User: The target is bacterial ribose 5-phosphate isomerase B: MRYRIAIGADHGGFELKEELKGFLREMGHQVQDLGTQGEESVHYPGFAVLVARQICQGEADRGILICGTGIGMSIVANRFPGVRAALCHDLYTAIMSRKHNDANCLVLGGRVLGKGLAKEMVRVWLETSFEGGRHELRLAQIRELEKQIPDQGGGC

The starting binder is a nanobody: QVQLQESGGGLVQAGGSLRVSCAASGRTSGLKVMAWFRQAPGKEREFLAAMNVNGAADYGDSVRGRFTISRDYAKNSVDLQLDGLRPEDTAVYYCAAVDRYPWELIVSDFDYWGQGTQVTVSS

Predicted complex (target, then binder):
Amino acid sequence: MRYRIAIGADHGGFELKEELKGFLREMGHQVQDLGTQGEESVHYPGFAVLVARQICQGEADRGILICGTGIGMSIVANRFPGVRAALCHDLYTAIMSRKHNDANCLVLGGRVLGKGLAKEMVRVWLETSFEGGRHELRLAQIRELEKQIPDQGGGC
Amino acid sequence: QVQLQESGGGLVQAGGSLRVSCAASGRTSGLKVMAWFRQAPGKEREFLAAMNVNGAADYGDSVRGRFTISRDYAKNSVDLQLDGLRPEDTAVYYCAAVDRYPWELIVSDFDYWGQGTQVTVSS
């Protein structure tokens, strides 16, 4: 399956972002790099918003977000309806975020993960299917909760 | 609505360097990506480099490591530094821009185009 993948990082994730961008293109995916450009200190929330909006608006099939630990990126991305951002740190969490949670955004810590592990996590994450069944019932509860959040003029 | 003007082309010896610049004017506040393409005689336009408003850069495989895209915010311009020039780099160099984030960085993804600037590399 070839995906449209939006990728973003702050300075703490910049090198991993550049490595993954090349890797994803070698796998045959379309990749939109939304920033940042370098290792100068920047504020991560803006890049998380750019990627999350691409997913929320249906422009990207998947997102990848990277900062130092990934924690801040996951917090921001999950504020967007329909975005299921999973902060993962090993192959098991990457696999299960797909199988059980239908995660559409993978969040990585650029200071936590080595490049080799991160590449394998991205590979398995993109290749793993959602299992549905009882897991779909739980996602339906999340979608109901999202409807209870006040509309702020467009959401995405 | 958006006008793009290239400058800095010229004649240069093989192995030399040149900097081309693209100035954007008009309704530029919505632009998301500016890019450089080139077209050699008898060939199709070839993607060289792009830079978005967030500073992310992408390069075509044929020029990676030799050409460098940069932004001059004071002049509202995007420059392409051409190093290690070869006779096969002889082409018209075009600036392009678009008000969205494209997926493929190909000719059809860009809505605004400059007139081009000629770069000629002598052997």

Where do they meet?

Expert: Mainly along the target's stretch from Gln30 to Leu34. In the binder's CDR2, Asn52 and Asn54 hydrogen-bond to the backbone of that stretch, while Asp58 pairs with target Lys21 and Arg25. From CDR3, Tyr101, Trp103 and Glu104 lie against it too. Numbering is sequential along each chain and follows no antibody scheme. All structures and binding effects here are computed, with no experimental measurement behind them.

User: What does Gly55Ile do to the binder?

Expert: Gly55, in CDR2, only grazes target Gln37. With isoleucine, predicted binding is reduced, and the starting design remains the current lead. The variant has no reliable pose. A branched side chain may crowd the loop or restrict a backbone shape that glycine allows.

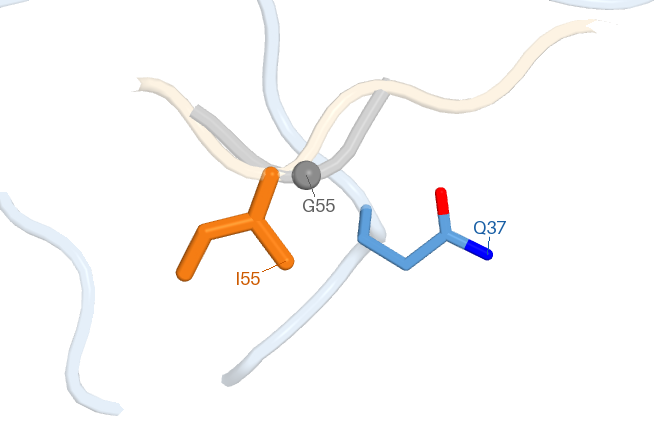
Gly55Ile beside target Gln37, with the old side chain gray, the new one orange and target residues blue. Throughout, dashed lines are the polar contacts of just the one model drawn; a bond that most other predictions lack is treated as absent in the text.

User: How about Gly55Ser+Trp103Asn?

Expert: Besides Gly55, this replaces the CDR3 tryptophan that rests on target Arg4, Ile5, Ala6, Gln30, Val31, Gln32, Glu59 and Ala60. The pair is strongly disfavored by the calculation, which cannot place it with confidence. Asparagine probably covers too little of that broad patch, though the serine may share the blame.

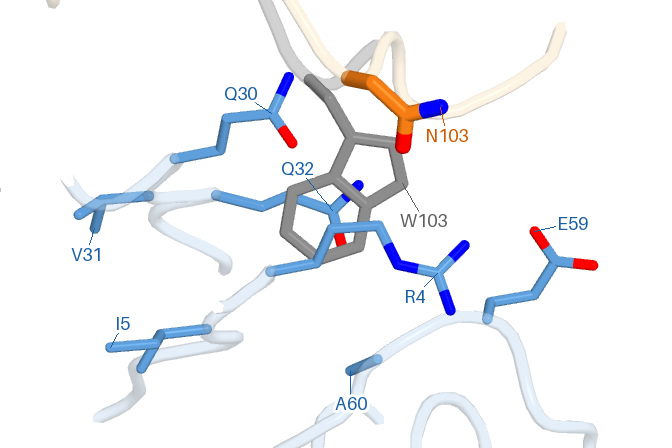
Trp103Asn, laid onto the earlier pose, among target Arg4, Ile5, Gln30, Val31, Gln32, Glu59 and Ala60.

User: And Tyr101Arg+Trp103Asp?

Expert: Binder Tyr101 lies against target Gln32 and Leu34 and hydrogen-bonds to Gln32 through its backbone, while Trp103 covers the neighboring patch. This variant underperforms badly in silico, with no dependable pose. Trading both aromatic rings for charges likely removes packing and puts groups that need water against partly nonpolar surface.

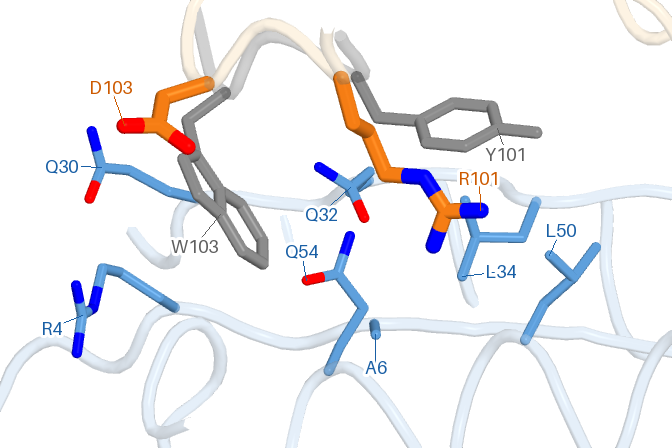
Tyr101Arg+Trp103Asp, laid onto the earlier pose, near target Arg4, Gln30, Gln32 and Leu34.

User: What happens with Asp58Ile+Tyr101His?

Expert: Binder Asp58 forms the salt bridges to target Lys21 and Arg25, and Tyr101 is the ring on Gln32 and Leu34. Predicted binding is greatly reduced, and the placement becomes uncertain. Isoleucine cannot pair with a charge, and histidine is smaller and more polar than tyrosine, so either could be responsible.

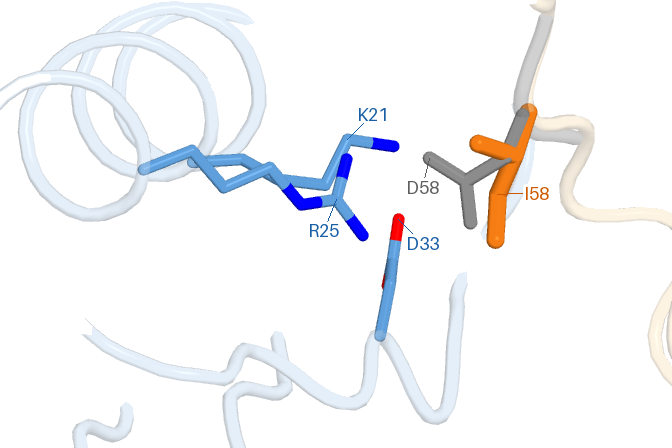
Asp58Ile, laid onto the earlier pose, near target Lys21, Arg25 and Asp33.

User: What about Leu105Phe?

Expert: Leu105, in CDR3, has no consistent contact with the target. The calculation favors this change, and the variant becomes the current lead. Phe105 just brushes target Arg25, which hardly explains the gain. The ring might instead help support its own loop.

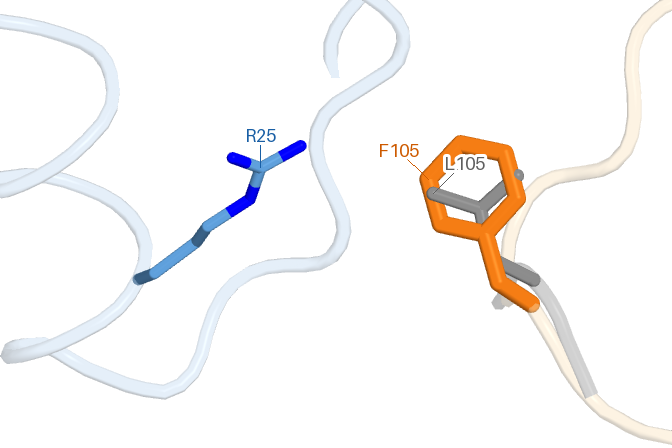
Leu105Phe beside target Arg25.

User: With Phe105 in place, how does Asn52Val+Asp58Tyr fare?

Expert: Binder Asn52 hydrogen-bonds to the backbone of target Asp33. Asp58 pairs with Lys21 and Arg25, though it also sits near Asp33's like charge. The variant falls far below the current lead in silico and has no trustworthy pose. Valine's side chain cannot hydrogen-bond and tyrosine carries no charge, so CDR2 plausibly loses polar attachments at both positions.

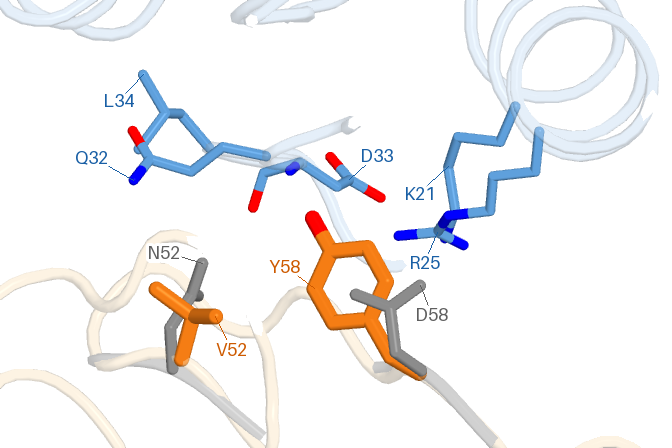
Asn52Val+Asp58Tyr, laid onto the earlier pose, near target Lys21, Arg25, Gln32, Asp33 and Leu34.

User: What does Asn54Thr do?

Expert: Binder Asn54 touches target Leu34 and hydrogen-bonds to its backbone. Predicted binding is essentially unchanged, so the change is not adopted. Threonine keeps those contacts and adds a bond to the backbone of target Gly35. Either small polar side chain seems to serve here.

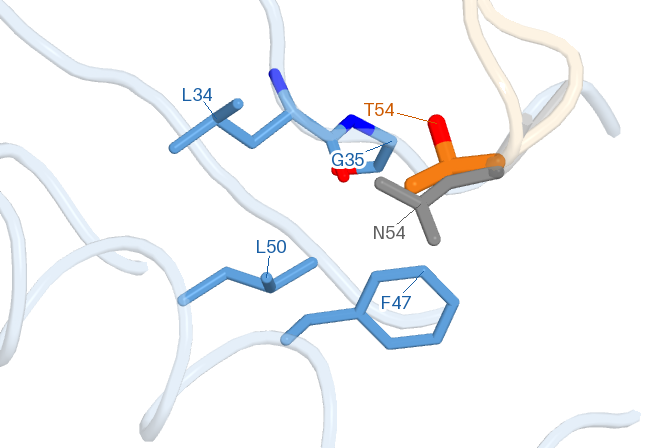
Asn54Thr near target Leu34, Gly35, Phe47 and Leu50.

User: And Leu31Ile?

Expert: Binder Leu31, in CDR1, makes no lasting contact with the target. The calculation rates the variant about level with the current lead, which stays. Isoleucine makes no lasting contact either, as might be expected for a similar side chain away from the interface.

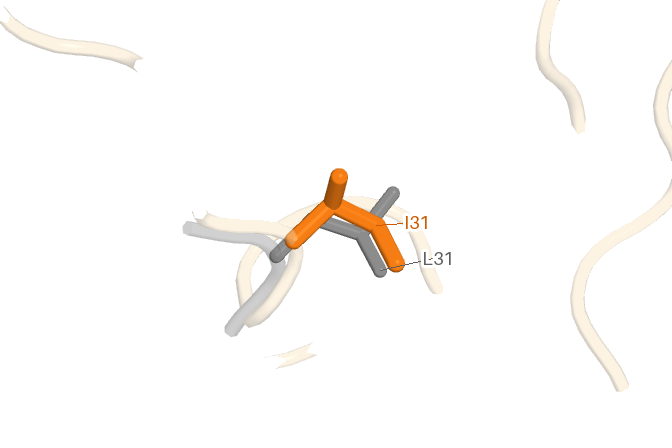
Leu31Ile, with no target residue close enough to draw.

User: What comes of Val33Thr+Asn54Thr+Tyr101Phe?

Expert: Binder Val33, in CDR1, has no regular target contact. Asn54 bonds to the backbone of target Leu34, and Tyr101 rests on Gln32 and Leu34. Predicted binding is improved, and all three changes enter the current lead.

Thr33 stays off the interface, Thr54 again adds the Gly35 bond, and Phe101 keeps tyrosine's contacts, suggesting that the ring's hydroxyl is dispensable. Since Asn54Thr alone is neutral, the gain presumably involves the other changes or the combination, but the contacts do not reveal how.

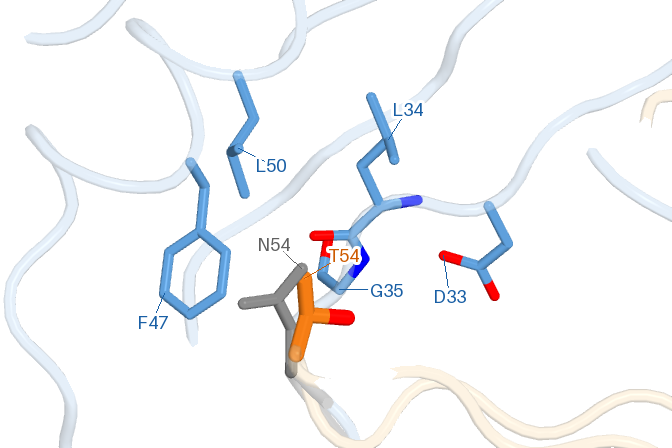
Asn54Thr near target Asp33, Leu34, Gly35, Phe47 and Leu50.

User: How does Ala56Asp+Phe105Tyr compare?

Expert: Ala56, in CDR2, sits against target Asp33, and binder Phe105 lightly touches Arg25. The variant underperforms in silico and is set aside.

Asp56 gains a salt bridge to target Lys21 but brings a negative charge close to Asp33, while Tyr105 has no steady contact. Binder Thr54 loses its bond to Leu34, and Ala57 and Asp58 let go of Lys21. In exchange, Phe101 reaches target Leu50 and Gln54, and Trp103 bonds to the backbone of Glu59. Charge repulsion may be unsettling CDR2, although the tyrosine could also matter.

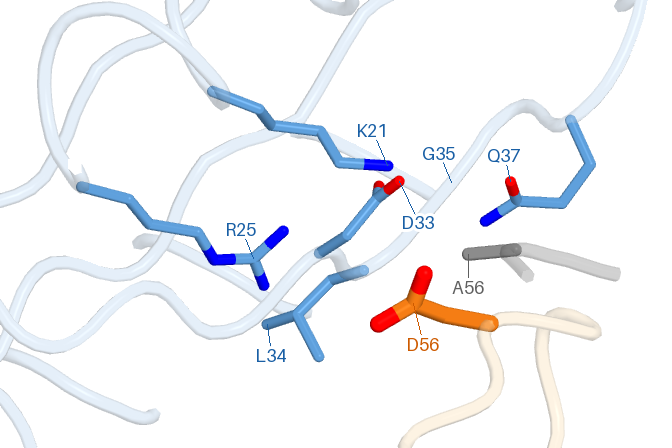
Ala56Asp near target Lys21, Arg25, Asp33, Leu34, Gly35 and Gln37.

User: What about Ala56Glu+Glu104Ser?

Expert: Binder Ala56 rests on target Asp33. In the current lead, Glu104 forms a salt bridge with target Arg2, and both touches and hydrogen-bonds to Gln30. Predicted binding drops sharply.

Glu56 pairs with target Lys21 and bonds to Gln37, yet again places an acid beside Asp33. Ser104 holds none of glutamate's contacts. Binder Ala57 loses its bond to Lys21 and Asp58 its salt bridges, though Trp103 gains the Glu59 backbone bond. Repulsion at 56 and lost contacts at 104 may both contribute.

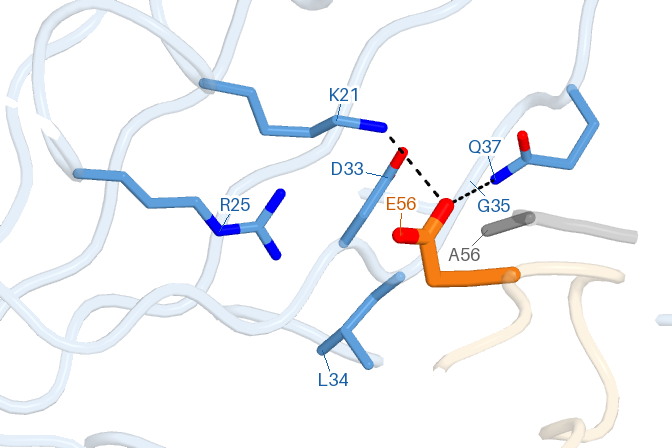
Ala56Glu near target Lys21, Arg25, Asp33, Leu34, Gly35 and Gln37.

User: And Asn52Phe+Glu104Lys?

Expert: Binder Asn52 supplies the bond to target Asp33's backbone, and Glu104 engages Arg2 and Gln30. The calculation heavily disfavors this variant and settles on no reliable pose. Phenylalanine adds bulk without a hydrogen-bonding group, and lysine would face Arg2 with a like charge. Either could disrupt the interface.

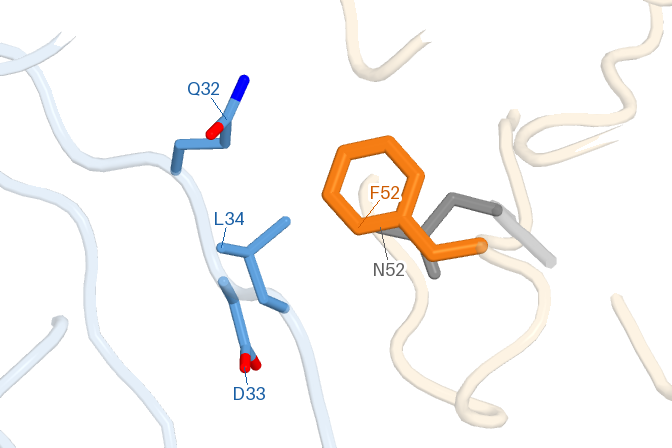
Asn52Phe near target Gln32, Asp33 and Leu34.

User: What happens with Ala56Val+Phe101Ala+Glu104Leu?

Expert: These binder positions touch target Asp33, then Gln32 and Leu34, then Arg2 and Gln30, respectively. Predicted binding is much reduced, and the pose is uncertain. Removing the ring at 101 and the polar group at 104 could well account for that, so the result says little about valine at 56.

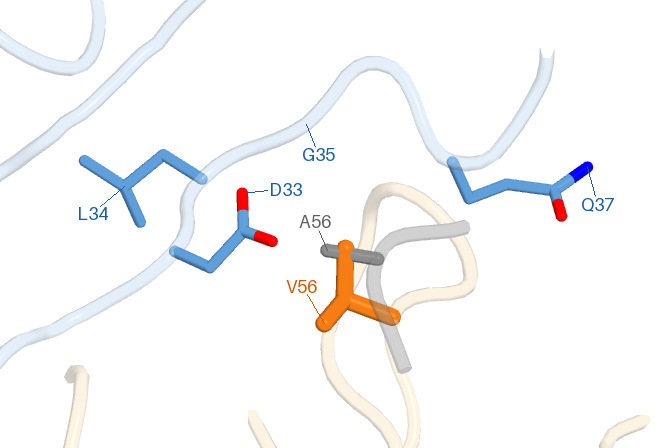
Ala56Val near target Asp33, Leu34, Gly35 and Gln37.

User: How does Asn52Tyr+Thr54Ile fare?

Expert: Binder Asn52 and Thr54 together hydrogen-bond to the target backbone from Asp33 to Gly35. This pair underperforms by a wide margin in silico, with no convincing placement. Isoleucine lacks threonine's hydroxyl, and tyrosine's hydroxyl probably extends too far to stand in for asparagine's amide.

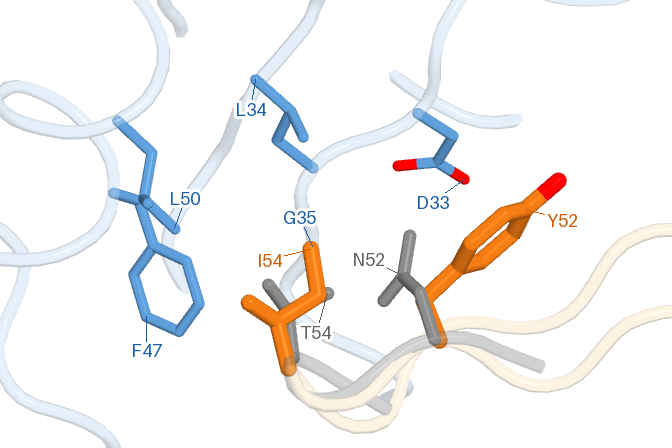
Asn52Tyr+Thr54Ile, laid onto the earlier pose, near target Asp33, Leu34, Gly35, Phe47 and Leu50.

User: What about Thr54Val+Gly55Thr?

Expert: Binder Thr54 touches target Leu34 and bonds to the backbone there and at Gly35, while Gly55 skims Gln37. The variant is strongly disfavored by the calculation. Val54, nearly threonine's shape, still touches Leu34 but loses the hydrogen bonds, and Thr55 makes only faint contact with target Thr36 and Gln37. That suggests the hydroxyl matters, but replacing Gly55 is unfavorable in the other variants too, so the causes cannot be separated.

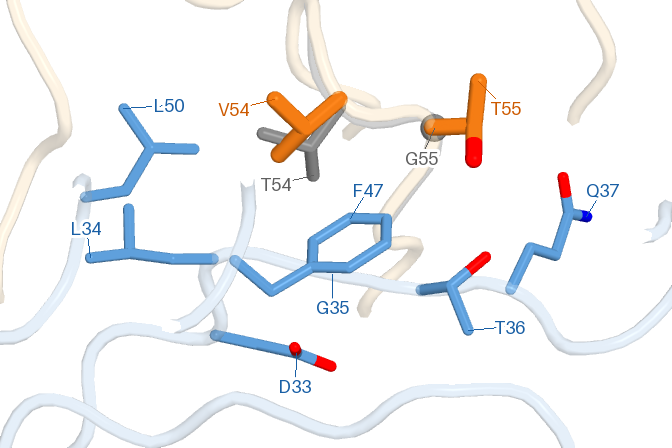
Thr54Val+Gly55Thr near target Asp33, Leu34, Gly35, Thr36 and Gln37.

User: What does Leu31Ile do on the current lead?

Expert: Binder Leu31 still has no stable target contact. Predicted binding is about the same, and leucine stays. Ile31 also remains off the interface, and binder Trp103 loses its contact with target Ala6 at no evident cost.

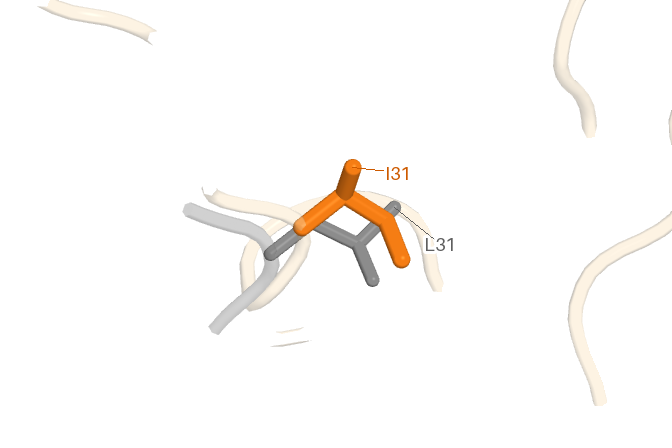
Leu31Ile, with no target residue near enough to be shown.

User: And Ala56Ile+Arg100Lys?

Expert: Binder Ala56 lies on target Asp33, and Arg100, in CDR3, has no persistent target contact. This variant outperforms the current lead in silico and replaces it.

Ile56 spreads across target Asp33, Gly35 and Gln37, while Lys100 stays out of contact. Binder Thr54 now reaches target Phe47, Phe101 reaches Leu50, and Trp103 bonds to Glu59's backbone. Ala57's bond to Lys21 and Asp58's salt bridges are lost, so those appear expendable here. Broader packing without added charge is a plausible reason for the gain, though neither change is tested alone.

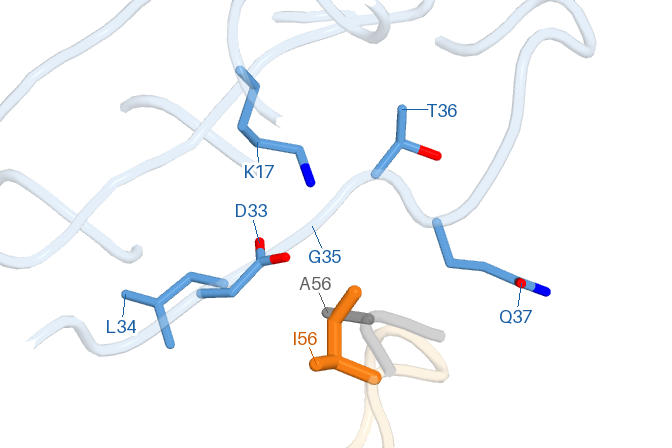
Ala56Ile near target Lys17, Asp33, Leu34, Gly35, Thr36 and Gln37.

User: Which design is best overall?

Expert: That last variant, which carries Val33Thr+Asn54Thr+Ala56Ile+Arg100Lys+Tyr101Phe+Leu105Phe. Its predicted binding is greatly improved over the start, and its interface is modelled with confidence.

Its sequence is: QVQLQESGGGLVQAGGSLRVSCAASGRTSGLKTMAWFRQAPGKEREFLAAMNVTGIADYGDSVRGRFTISRDYAKNSVDLQLDGLRPEDTAVYYCAAVDKFPWEFIVSDFDYWGQGTQVTVSS

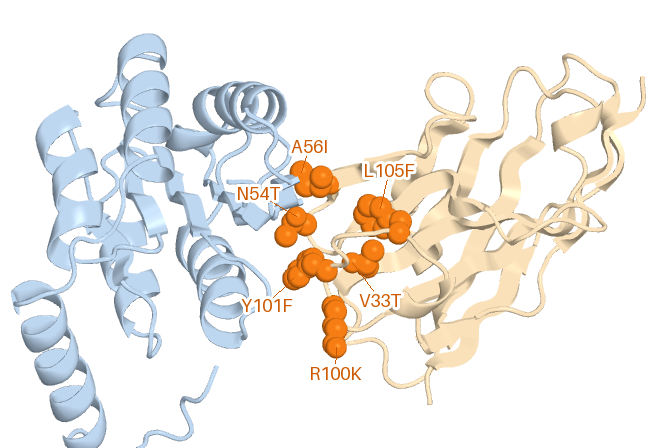
The whole final complex, with the target pale blue, the binder pale orange and side chains that differ from the start as orange spheres.

User: So what does this target want from a binder?

Expert: The predictions favor a binder that hydrogen-bonds along target Gln30 to Gly35 and packs against the surface around it. In CDR2, that means compact polar side chains facing the target backbone: asparagine at 52, and threonine or asparagine at 54. Glycine is preferred at 55, and the best design has an uncharged, branched isoleucine at 56.

In CDR3, they favor phenylalanine or tyrosine at 101 over target Gln32 and Leu34, tryptophan at 103 across the patch formed by Arg4, Ile5, Gln30 to Gln32, Glu59 and Ala60, and glutamate at 104 bonding to Gln30. Phenylalanine at 105 helps in the calculation, for reasons the contacts leave unclear.

The predictions argue against acids at 56 beside target Asp33, bulky or nonpolar replacements at 52 and 54, small or charged residues in place of the rings at 101 and 103, and giving up Glu104. Most of those warnings come from combined changes, so they are less certain for any single position.